Reading a nanobody interface on ribosomal protein uL30

The nanobody studied here covers a mixed surface on large ribosomal subunit protein uL30. One part is helical, with acidic side chains set among alanines and an arginine. The other is made of loops and presents basic side chains, prolines, glycines and a terminal phenylalanine.

Target sequence: MTYLVIRVRSDRGVTKKIRDTMAMLNLTKVNHAVLVPKNPSYDGMLQKVKDYVTWGEVETDTISALIRERGKMMGDRPVTDSDVKSNSDHSSIDSLSKAISSGESTTKDVEGMKPVFRLHPPRGSKGWGGIKRAYSVGGALGFRDEGISELAARMF

Starting nanobody: EVQLVESGGGLVQPGRSLTLSCAASGFISRDSLLGWYRQAPGKQRELVALIYRSLIIYADSVKGRFTISRDNAKNSIYLQMNSLRPEDTALYYCAKDERDDLLERDDLYFYWGQGTQVTVSS

Backbone model:
């Protein structure tokens, strides 16, 4: 089980604790995204930064599309199936994505793959809407469960 | 410049099927982000289904019952709706992103159709 976490707000005026947590997540810029395992440690980190990010569980198909569309190797070149085969125990982007979805692997298991996905602002709206309100009340922030996949598709 | 026209809505009994069609006046390619959204009276427009390349996303409320598809040669988008329920009653809109116009885009809007009404009642 793996979360996709997307940064919504800049860190203007944030506390050092929040800034350090965002840095630990590799979420240093708006529209950057990361894949993190679903576990109590990451749940705690996400609660600390909940006013700056949105997240939810993603499955194999969304992870595979994310890697194919926005995955980068060191040197900013796109990730290919060959890169995954050559630099990990996985044979393809699809097999890696299945392992990430289940929580058996992370992007760190691919040597030379960047941990951060740089995404386009969401299409179908004028970028982000409601950046100071929770998703549950019509804003952009916090847990959106399966809604994260729809958002991600609009950001590729 | 792109126009989307939905069709295929109507009044049906629960448990029946409908196929919605959306004709685009513009180009649809493999790279188009396409979708169906719906809006019931007094409610916000919500996602029904979204398709981007091989990725297909359905709202949980329609998974297993609805199927989105595309025919790029006909510039058309479809929604097969099976096992319809009264809560599926809504005005259904198709949506297409601007990416395929081959113009450099700073705009983040969808093109929307006018909608086609689906009413499910006994």
């Amino acid at each position: 089980m793996t979360y996709l976490v997307i940064r919504v707000r800049s860190d203007r005026g944030v506390t050092k604790k929040i800034r350090d947590t965002m840095a630990m997540l590799n979420l240093t810029k708006v529209n950057h995204a990361v894949l993190v395992p679903k576990n109590p440690s990451y749940d705690g980190m996400l609660q600390k930064v909940k006013d700056y990010v949105t997240w939810g569980e993603v499955e194999t198909d969304t992870i595979s599309a994310l890697i194919r569309e926005r995955g980068k190797m060191m040197g900013d070149r796109p990730v290919t199936d060959s890169d995954v085969k050559s630099n990990s125990d996985h044979s393809s982007i699809d097999s890696l994505s299945k392992a990430i979805s289940s929580g058996e692997s992370t992007t760190k298991d691919v040597e030379g793959m960047k941990p951060v996905f740089r995404l386009h602002p969401p299409r179908g709206s004028k970028g982000w809407g409601g950046i100071k309100r929770a998703y549950s009340v019509g804003g952009a922030l916090g847990f959106r469960d399966e809604g994260i996949s729809e958002l991600a598709a609009r950001m590729f | 410049e792109v126009q989307l026209v939905e069709s295929g809505g109507g009044l049906v009994q629960p448990g029946r099927s409908l196929t919605l069609s959306c004709a685009a006046s513009g180009f649809i390619s493999r790279d188009s982000l396409l979708g169906w959204y719906r809006q019931a009276p007094g409610k916000q427009r919500e996602l029904v289904a979204l398709i981007y390349r091989s990725l297909i996303i359905y709202a949980d409320s329609v998974k297993g019952r609805f199927t989105i598809s595309r025919d790029n040669a006909k510039n058309s988008i479809y929604l097969q709706m099976n096992s319809l329920r009264p809560e599926d009653t809504a005005l259904y809109y198709c949506a297409k992103d601007e990416r395929d116009d081959l113009l450099e885009r700073d705009d983040l809007y969808f093109y929307w159709g006018q909608g086609t009404q689906v009413t499910v009642s006994s």

Residues are numbered sequentially along each chain, not by an antibody scheme, and CDR1, CDR2 and CDR3 are the nanobody's binding loops. Every structure and outcome here comes from computational prediction, with nothing measured at the bench. All mutations are in the binder, and each mutant is made from and compared with the baseline, the best design up to that point.

Q: What happens with Arg53Asn in CDR2 and Arg99Leu in CDR3?

A: The mutant is predicted to bind much more weakly. In the baseline, binder Arg53 forms a salt bridge with target Glu69, while binder Arg99 sits near the like charge of target Arg123. Neutral asparagine cannot keep that bridge, but the mutant has no reliable placement, and the two effects cannot be separated.

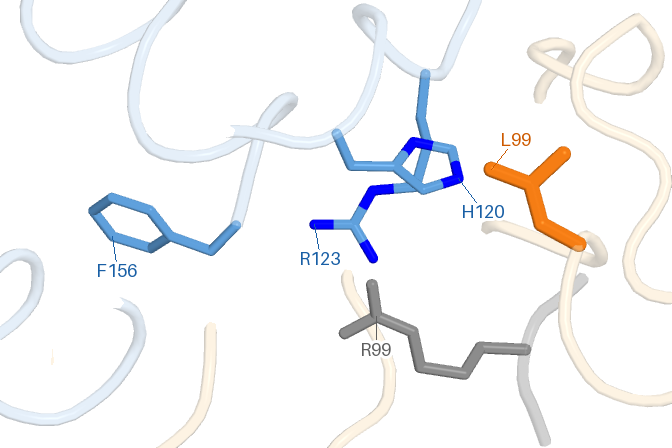
Arg99Leu, overlaid on the baseline pose, with the old side chain gray, the new one orange and target His120, Arg123 and Phe156 blue. In every panel, a dashed line is a polar contact in that particular model; only those that persist from model to model count as bonds in the text.

Q: How do Leu108Glu and Tyr109Leu in CDR3 fare?

A: Predicted binding is far weaker. Binder Leu108 lies against target Pro121, Arg123 and Lys126, its backbone hydrogen-bonded to that of target Gly124 and Ser125, and binder Tyr109 rests on target Lys126. The mutant's position is uncertain, so disrupted packing along this loop is only a likely explanation.

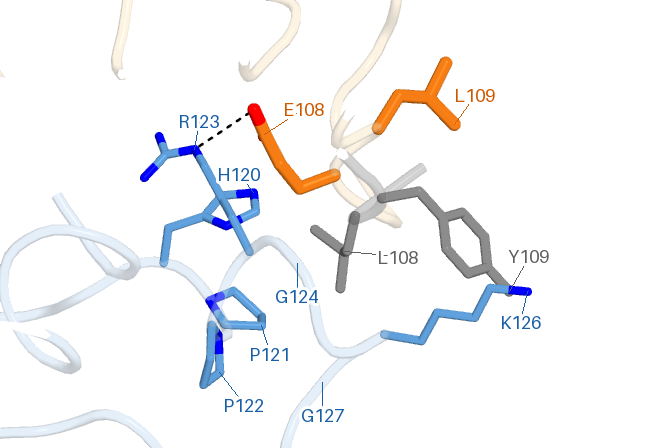
Leu108Glu and Tyr109Leu beside the target loop, including Pro121, Arg123 and Lys126.

Q: What about Ile57Lys in CDR2 with Tyr109Asn in CDR3?

A: This pair is expected to bind much more weakly. Binder Ile57 fits against target Ser149 and Glu150. Lysine might seem suited to that acidic neighborhood, but it replaces a branched hydrophobic group just as the ring against target Lys126 is removed. No dependable complex emerges to show which matters.

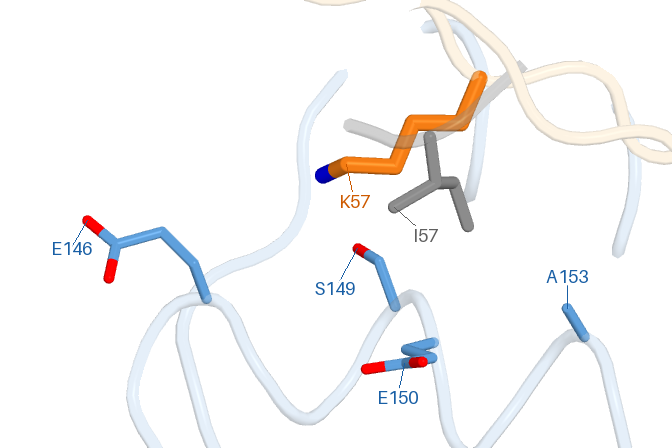
Ile57Lys with target Glu146, Ser149, Glu150 and Ala153.

Q: What does Leu33Asp in CDR1 do?

A: It sharply weakens predicted binding. Binder Leu33 leans on target Arg154, whose side chain offers a hydrocarbon stem as well as a charged tip. Aspartate complements the charge but is shorter and costly to strip of water. The mutant cannot be placed with confidence, though the loss suggests that nonpolar contact matters more here.

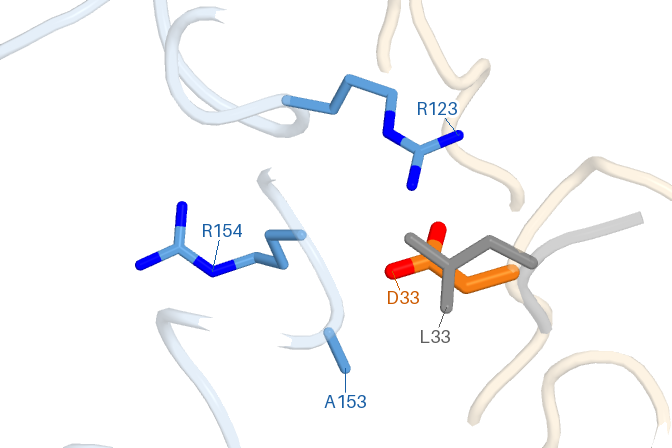
Leu33Asp, overlaid on the baseline pose, with target Arg123, Ala153 and Arg154.

Q: How does Leu33Tyr compare with the baseline?

A: It too is predicted to bind far more weakly. Aromatic rings often stack on arginine, yet swapping the leucine beside target Arg154 for tyrosine leaves no trustworthy binding geometry. Size and shape therefore seem to count alongside polarity.

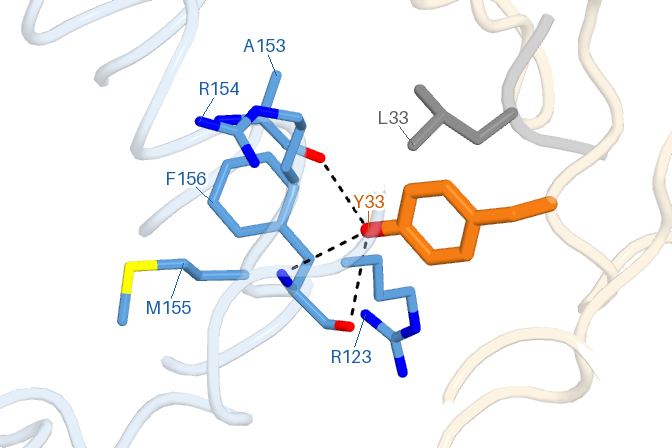
Leu33Tyr with target Arg123 and Ala153 through Phe156.

Q: What follows from Arg53Lys in CDR2?

A: The mutant is predicted to bind more tightly and becomes the baseline. Like the arginine, binder Lys53 lies against target Glu69 and forms a salt bridge with it. Its smaller charged tip may fit more easily, but the unchanged contacts do not explain the gain.

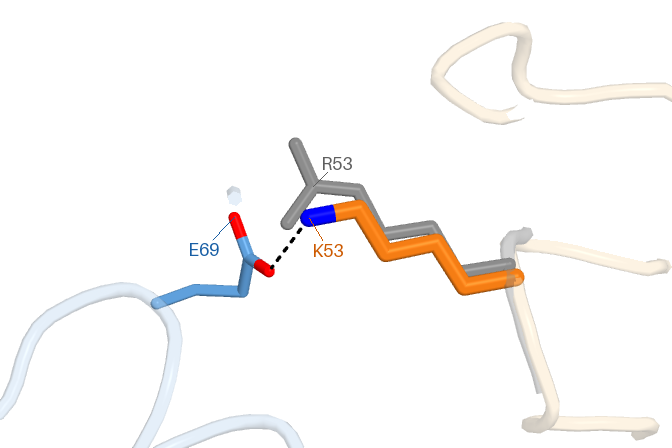
Arg53Lys with target Glu69.

Q: What is the effect of Tyr52Ile in CDR2?

A: Modelled binding becomes much weaker. Binder Tyr52 hydrogen-bonds to target Glu69 and nestles against it and target Phe156. Isoleucine touches target Ala153 and Phe156 but has no hydroxyl for that bond. The nanobody shifts, losing its Lys53 salt bridge and the contacts of its Leu50 and Leu55 with target Glu150 and Asp61. Binder Arg30 pairs with target Glu69 instead, apparently without compensating. The tyrosine probably helps position all of CDR2.

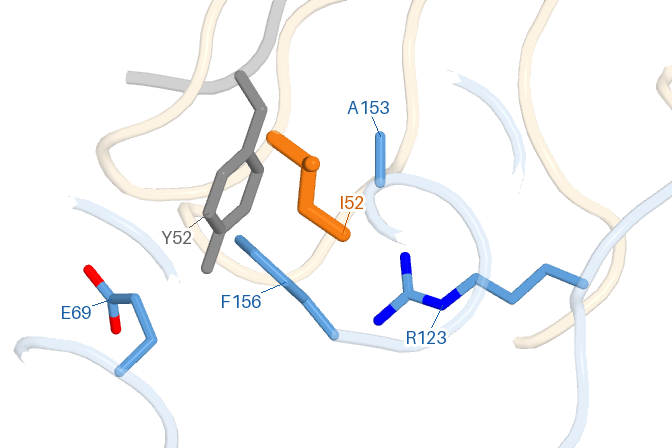
Tyr52Ile with target Glu69, Arg123, Ala153 and Phe156.

Q: How does Glu98Arg in CDR3 turn out?

A: It is predicted to bind much more tightly and is carried forward with Lys53. Neither the glutamate nor the arginine makes a lasting contact with the target, so direct contacts offer no explanation. The charge reversal might alter the preferred shape of CDR3 or its longer-range electrostatics.

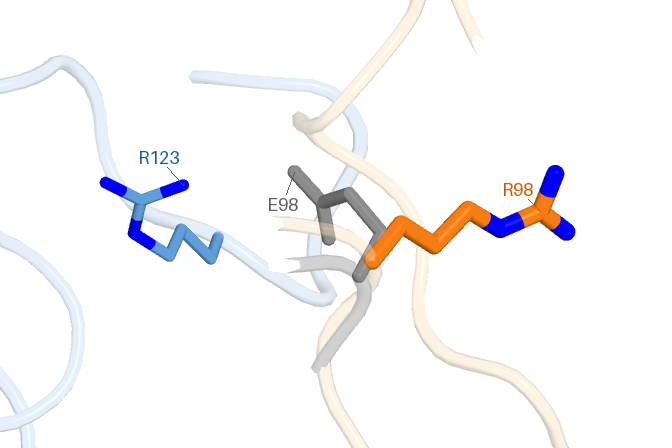
Glu98Arg with target Arg123.

Q: What happens with Leu33Gln in CDR1?

A: This mutant is expected to bind more weakly. Glutamine only grazes target Ala153 and Arg154, where leucine sits firmly against the arginine, although binder Leu50 gains contact with target Ala153. Together with aspartate and tyrosine, it points to a preference for a medium-sized, nonpolar side chain.

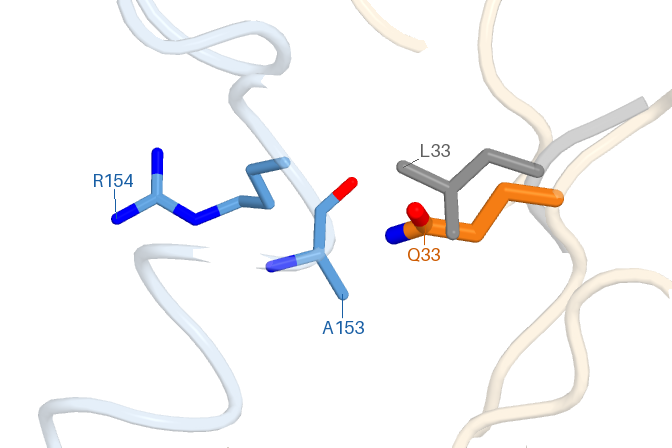
Leu33Gln with target Ala153 and Arg154.

Q: What does Asp107Glu in CDR3 do?

A: Predicted binding is essentially unchanged, and the baseline stays. In the current complex, binder Asp107 hydrogen-bonds to target His120 and forms a salt bridge with target Arg123. Glutamate does the same, so the extra methylene seems to be accommodated without benefit.

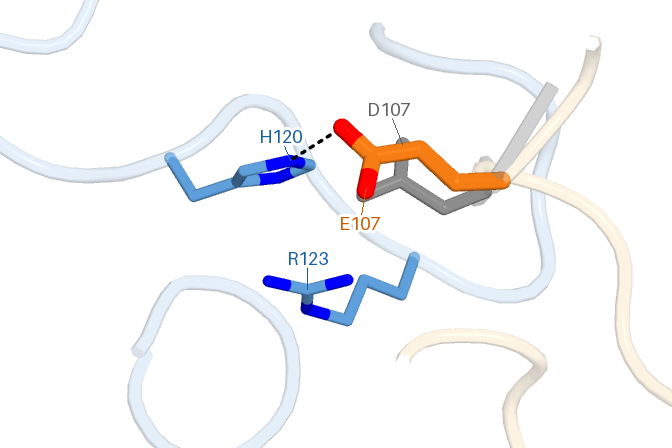
Asp107Glu with target His120 and Arg123.

Q: How do Tyr52Val in CDR2 and Leu108Glu in CDR3 fare together?

A: The mutant is predicted to bind far more weakly. Binder Val52 reaches only target Ala153, giving up Glu69 and Phe156, and binder Glu108 has no stable hold on the target loop. The nanobody moves, taking its Lys53 out of the bridge with target Glu69 and close to the like charge of target Arg70. Both parts of the interface are disturbed, and either mutation could contribute.

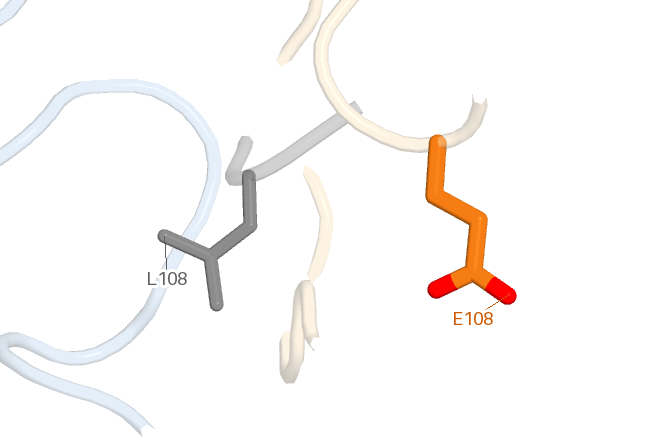
Leu108Glu, with the old binder overlaid on the new pose and no target residue near enough to draw.

Q: What about Leu108Asp alone?

A: Computed binding is much weaker. Aspartate keeps the backbone hydrogen bond to target Gly124 and touches Gly124 and Ser125, but loses the backbone bond to Ser125 and leucine's packing against target Pro121 and Lys126. Binder Tyr109 trades target Lys126 for Arg123, and binder Asp107 lets go of target His120. Despite its positive charge, this loop appears to prefer a hydrophobic partner here.

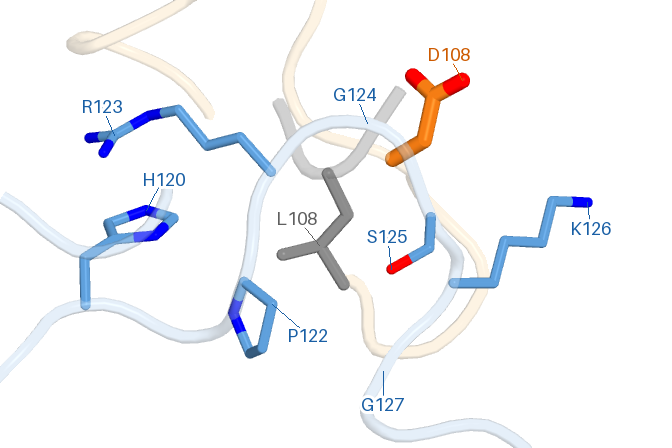
Leu108Asp with the target loop, including Gly124, Ser125 and Lys126.

Q: What comes of Phe110Trp in CDR3?

A: It is predicted to bind more weakly. Both rings lie against target Arg123, Gly124 and Arg154, and binder Leu33 even adds a contact with target Ala153. The contacts do not account for the loss, though the larger ring may fit less comfortably between loop and helix.

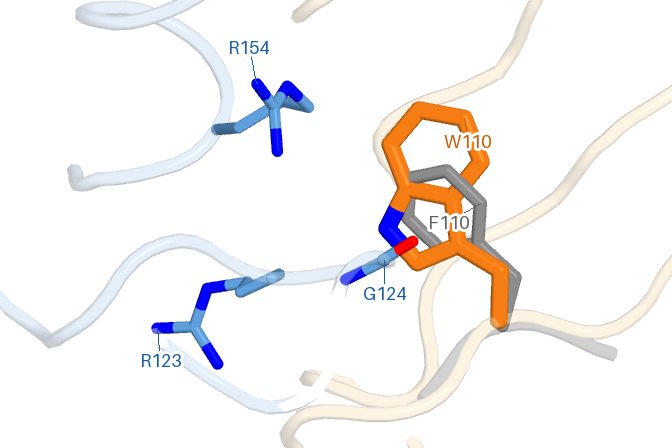
Phe110Trp with target Arg123, Gly124 and Arg154.

Q: How does Leu55Gln in CDR2 turn out?

A: The mutant is expected to bind much more weakly. Binder Leu55 rests on a target helix, against Asp61 and Ala65. Glutamine is similar in size but ends in a polar amide, probably a poorer match for the alanine's methyl group. Where the mutant sits is unclear, so its contacts cannot confirm this.

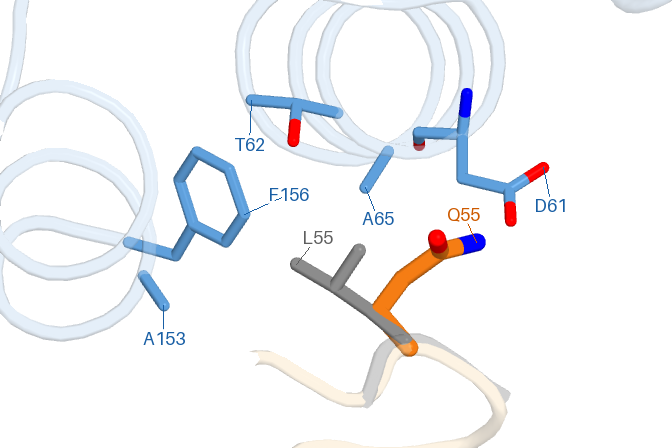
Leu55Gln, overlaid on the baseline pose, with target Asp61, Thr62, Ala65, Ala153 and Phe156.

Q: What is the effect of Phe110His in CDR3?

A: Predicted binding falls steeply. Histidine offers a smaller, more polar ring to the site between target Arg123 and Arg154, and the mutant finds no convincing placement. Taken with tryptophan, this suggests that a ring alone is insufficient and that phenylalanine's size and nonpolar face suit the site.

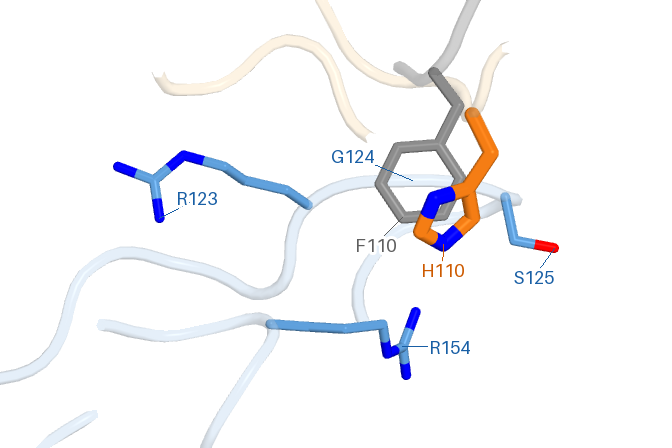
Phe110His with target Arg123, Gly124, Ser125 and Arg154.

Q: What follows from Arg99Trp with Tyr109Thr, both in CDR3?

A: The pair is predicted to bind more weakly. Despite their like charges, binder Arg99 lies against target Arg123, and it also hydrogen-bonds to the backbone of target Phe156. Tryptophan gives up both contacts and leans on target His120. Binder Thr109 still touches target Lys126, as the tyrosine does. Elsewhere, binder Asp97 gains a salt bridge with target Arg123 and binder Leu55 reaches target Ala153, but binder Asp107 loses its bond to target His120 and binder Phe110 leaves target Arg154. The exchange seems unfavorable overall, and neither mutation can be singled out.

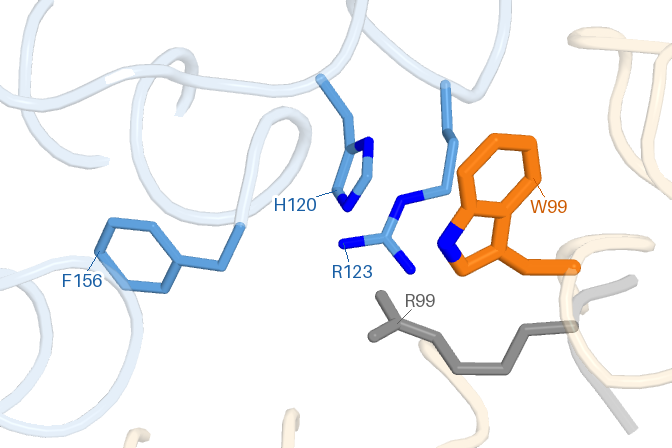
Arg99Trp with target His120, Arg123 and Phe156.

Q: How do Glu104Pro and Asp107Trp in CDR3 fare?

A: The mutant is predicted to bind more tightly, and both mutations join the baseline. Binder position 104 has no persistent contact with the target before or after. Binder Trp107 only brushes target His120 and Arg123, where aspartate makes a hydrogen bond and a salt bridge, so the contacts leave the gain unexplained. Proline may stiffen CDR3, or the removal of two negative charges may help, but the credit belongs to the pair.

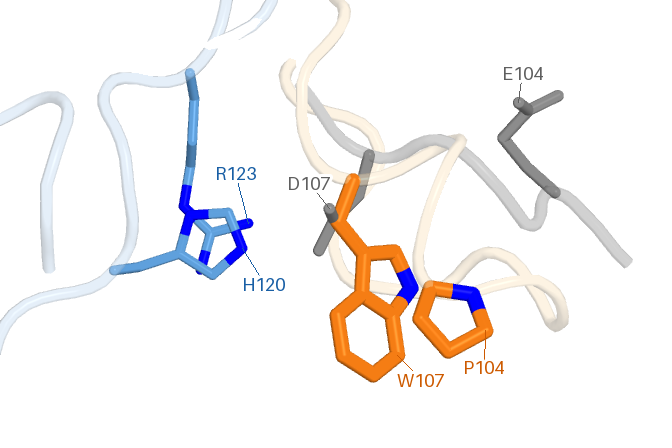
Asp107Trp and Glu104Pro with target His120 and Arg123.

Q: What does Arg99Gln in CDR3 do?

A: This mutant is expected to bind far more weakly. Glutamine removes the like charge beside target Arg123, stays against that residue and adds a hydrogen bond to it, while binder Leu55 gains contact with target Phe156. These changes look favorable and do not explain the loss. Arginine's length or charge may help hold CDR3 in shape.

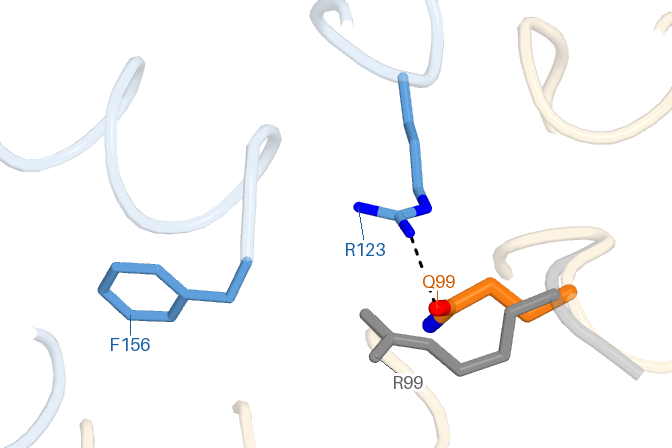
Arg99Gln with target Arg123 and Phe156.

The best design overall carries Arg53Lys, Glu98Arg, Glu104Pro and Asp107Trp. It is predicted to bind much more tightly than the starting nanobody, and its interface is modelled with confidence.

Final nanobody: EVQLVESGGGLVQPGRSLTLSCAASGFISRDSLLGWYRQAPGKQRELVALIYKSLIIYADSVKGRFTISRDNAKNSIYLQMNSLRPEDTALYYCAKDRRDDLLPRDWLYFYWGQGTQVTVSS

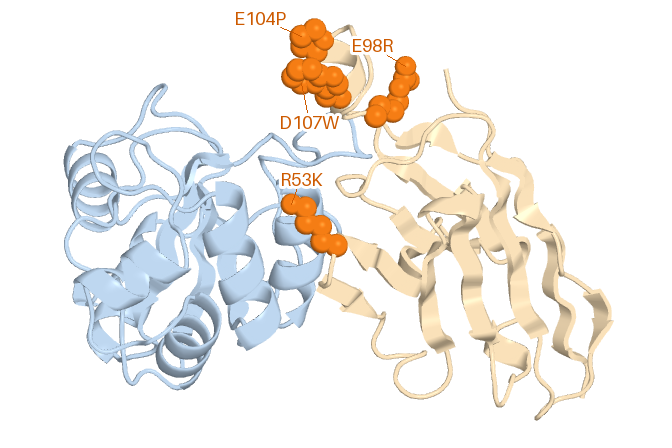
The whole final complex, with the target pale blue, the binder pale orange and the side chains that differ from the start as orange spheres.

On the helical part of this target, the predictions favor binder Tyr52, with its ring against target Phe156 and its hydrogen bond to target Glu69, and a positive side chain at binder position 53, where lysine does better than arginine. They also favor medium-sized hydrophobic side chains, even beside charged residues: binder Leu33 on target Arg154 and binder Leu55 on target Asp61 and Ala65. Binder Leu47, Leu50 and Ile57 cover target Glu150, though none is tested alone.

Along the target's basic loop, the predictions favor binder Leu108, with its packing and backbone hydrogen bonds, and a ring of phenylalanine's size at binder position 110. Binder Tyr109 rests on target Lys126 and is changed only alongside other mutations. The rest of CDR3 does best with arginine at 98 and 99, and with Pro104 and Trp107 together. The changes to avoid in the binder are polar or bulky groups at 33, a polar group at 55, aliphatic replacements at 52, acids at 108, and larger or more polar rings at 110. Simple charge matching is a poor guide here, since placing an acid beside target Arg154 and removing the like charge beside target Arg123 both weaken predicted binding.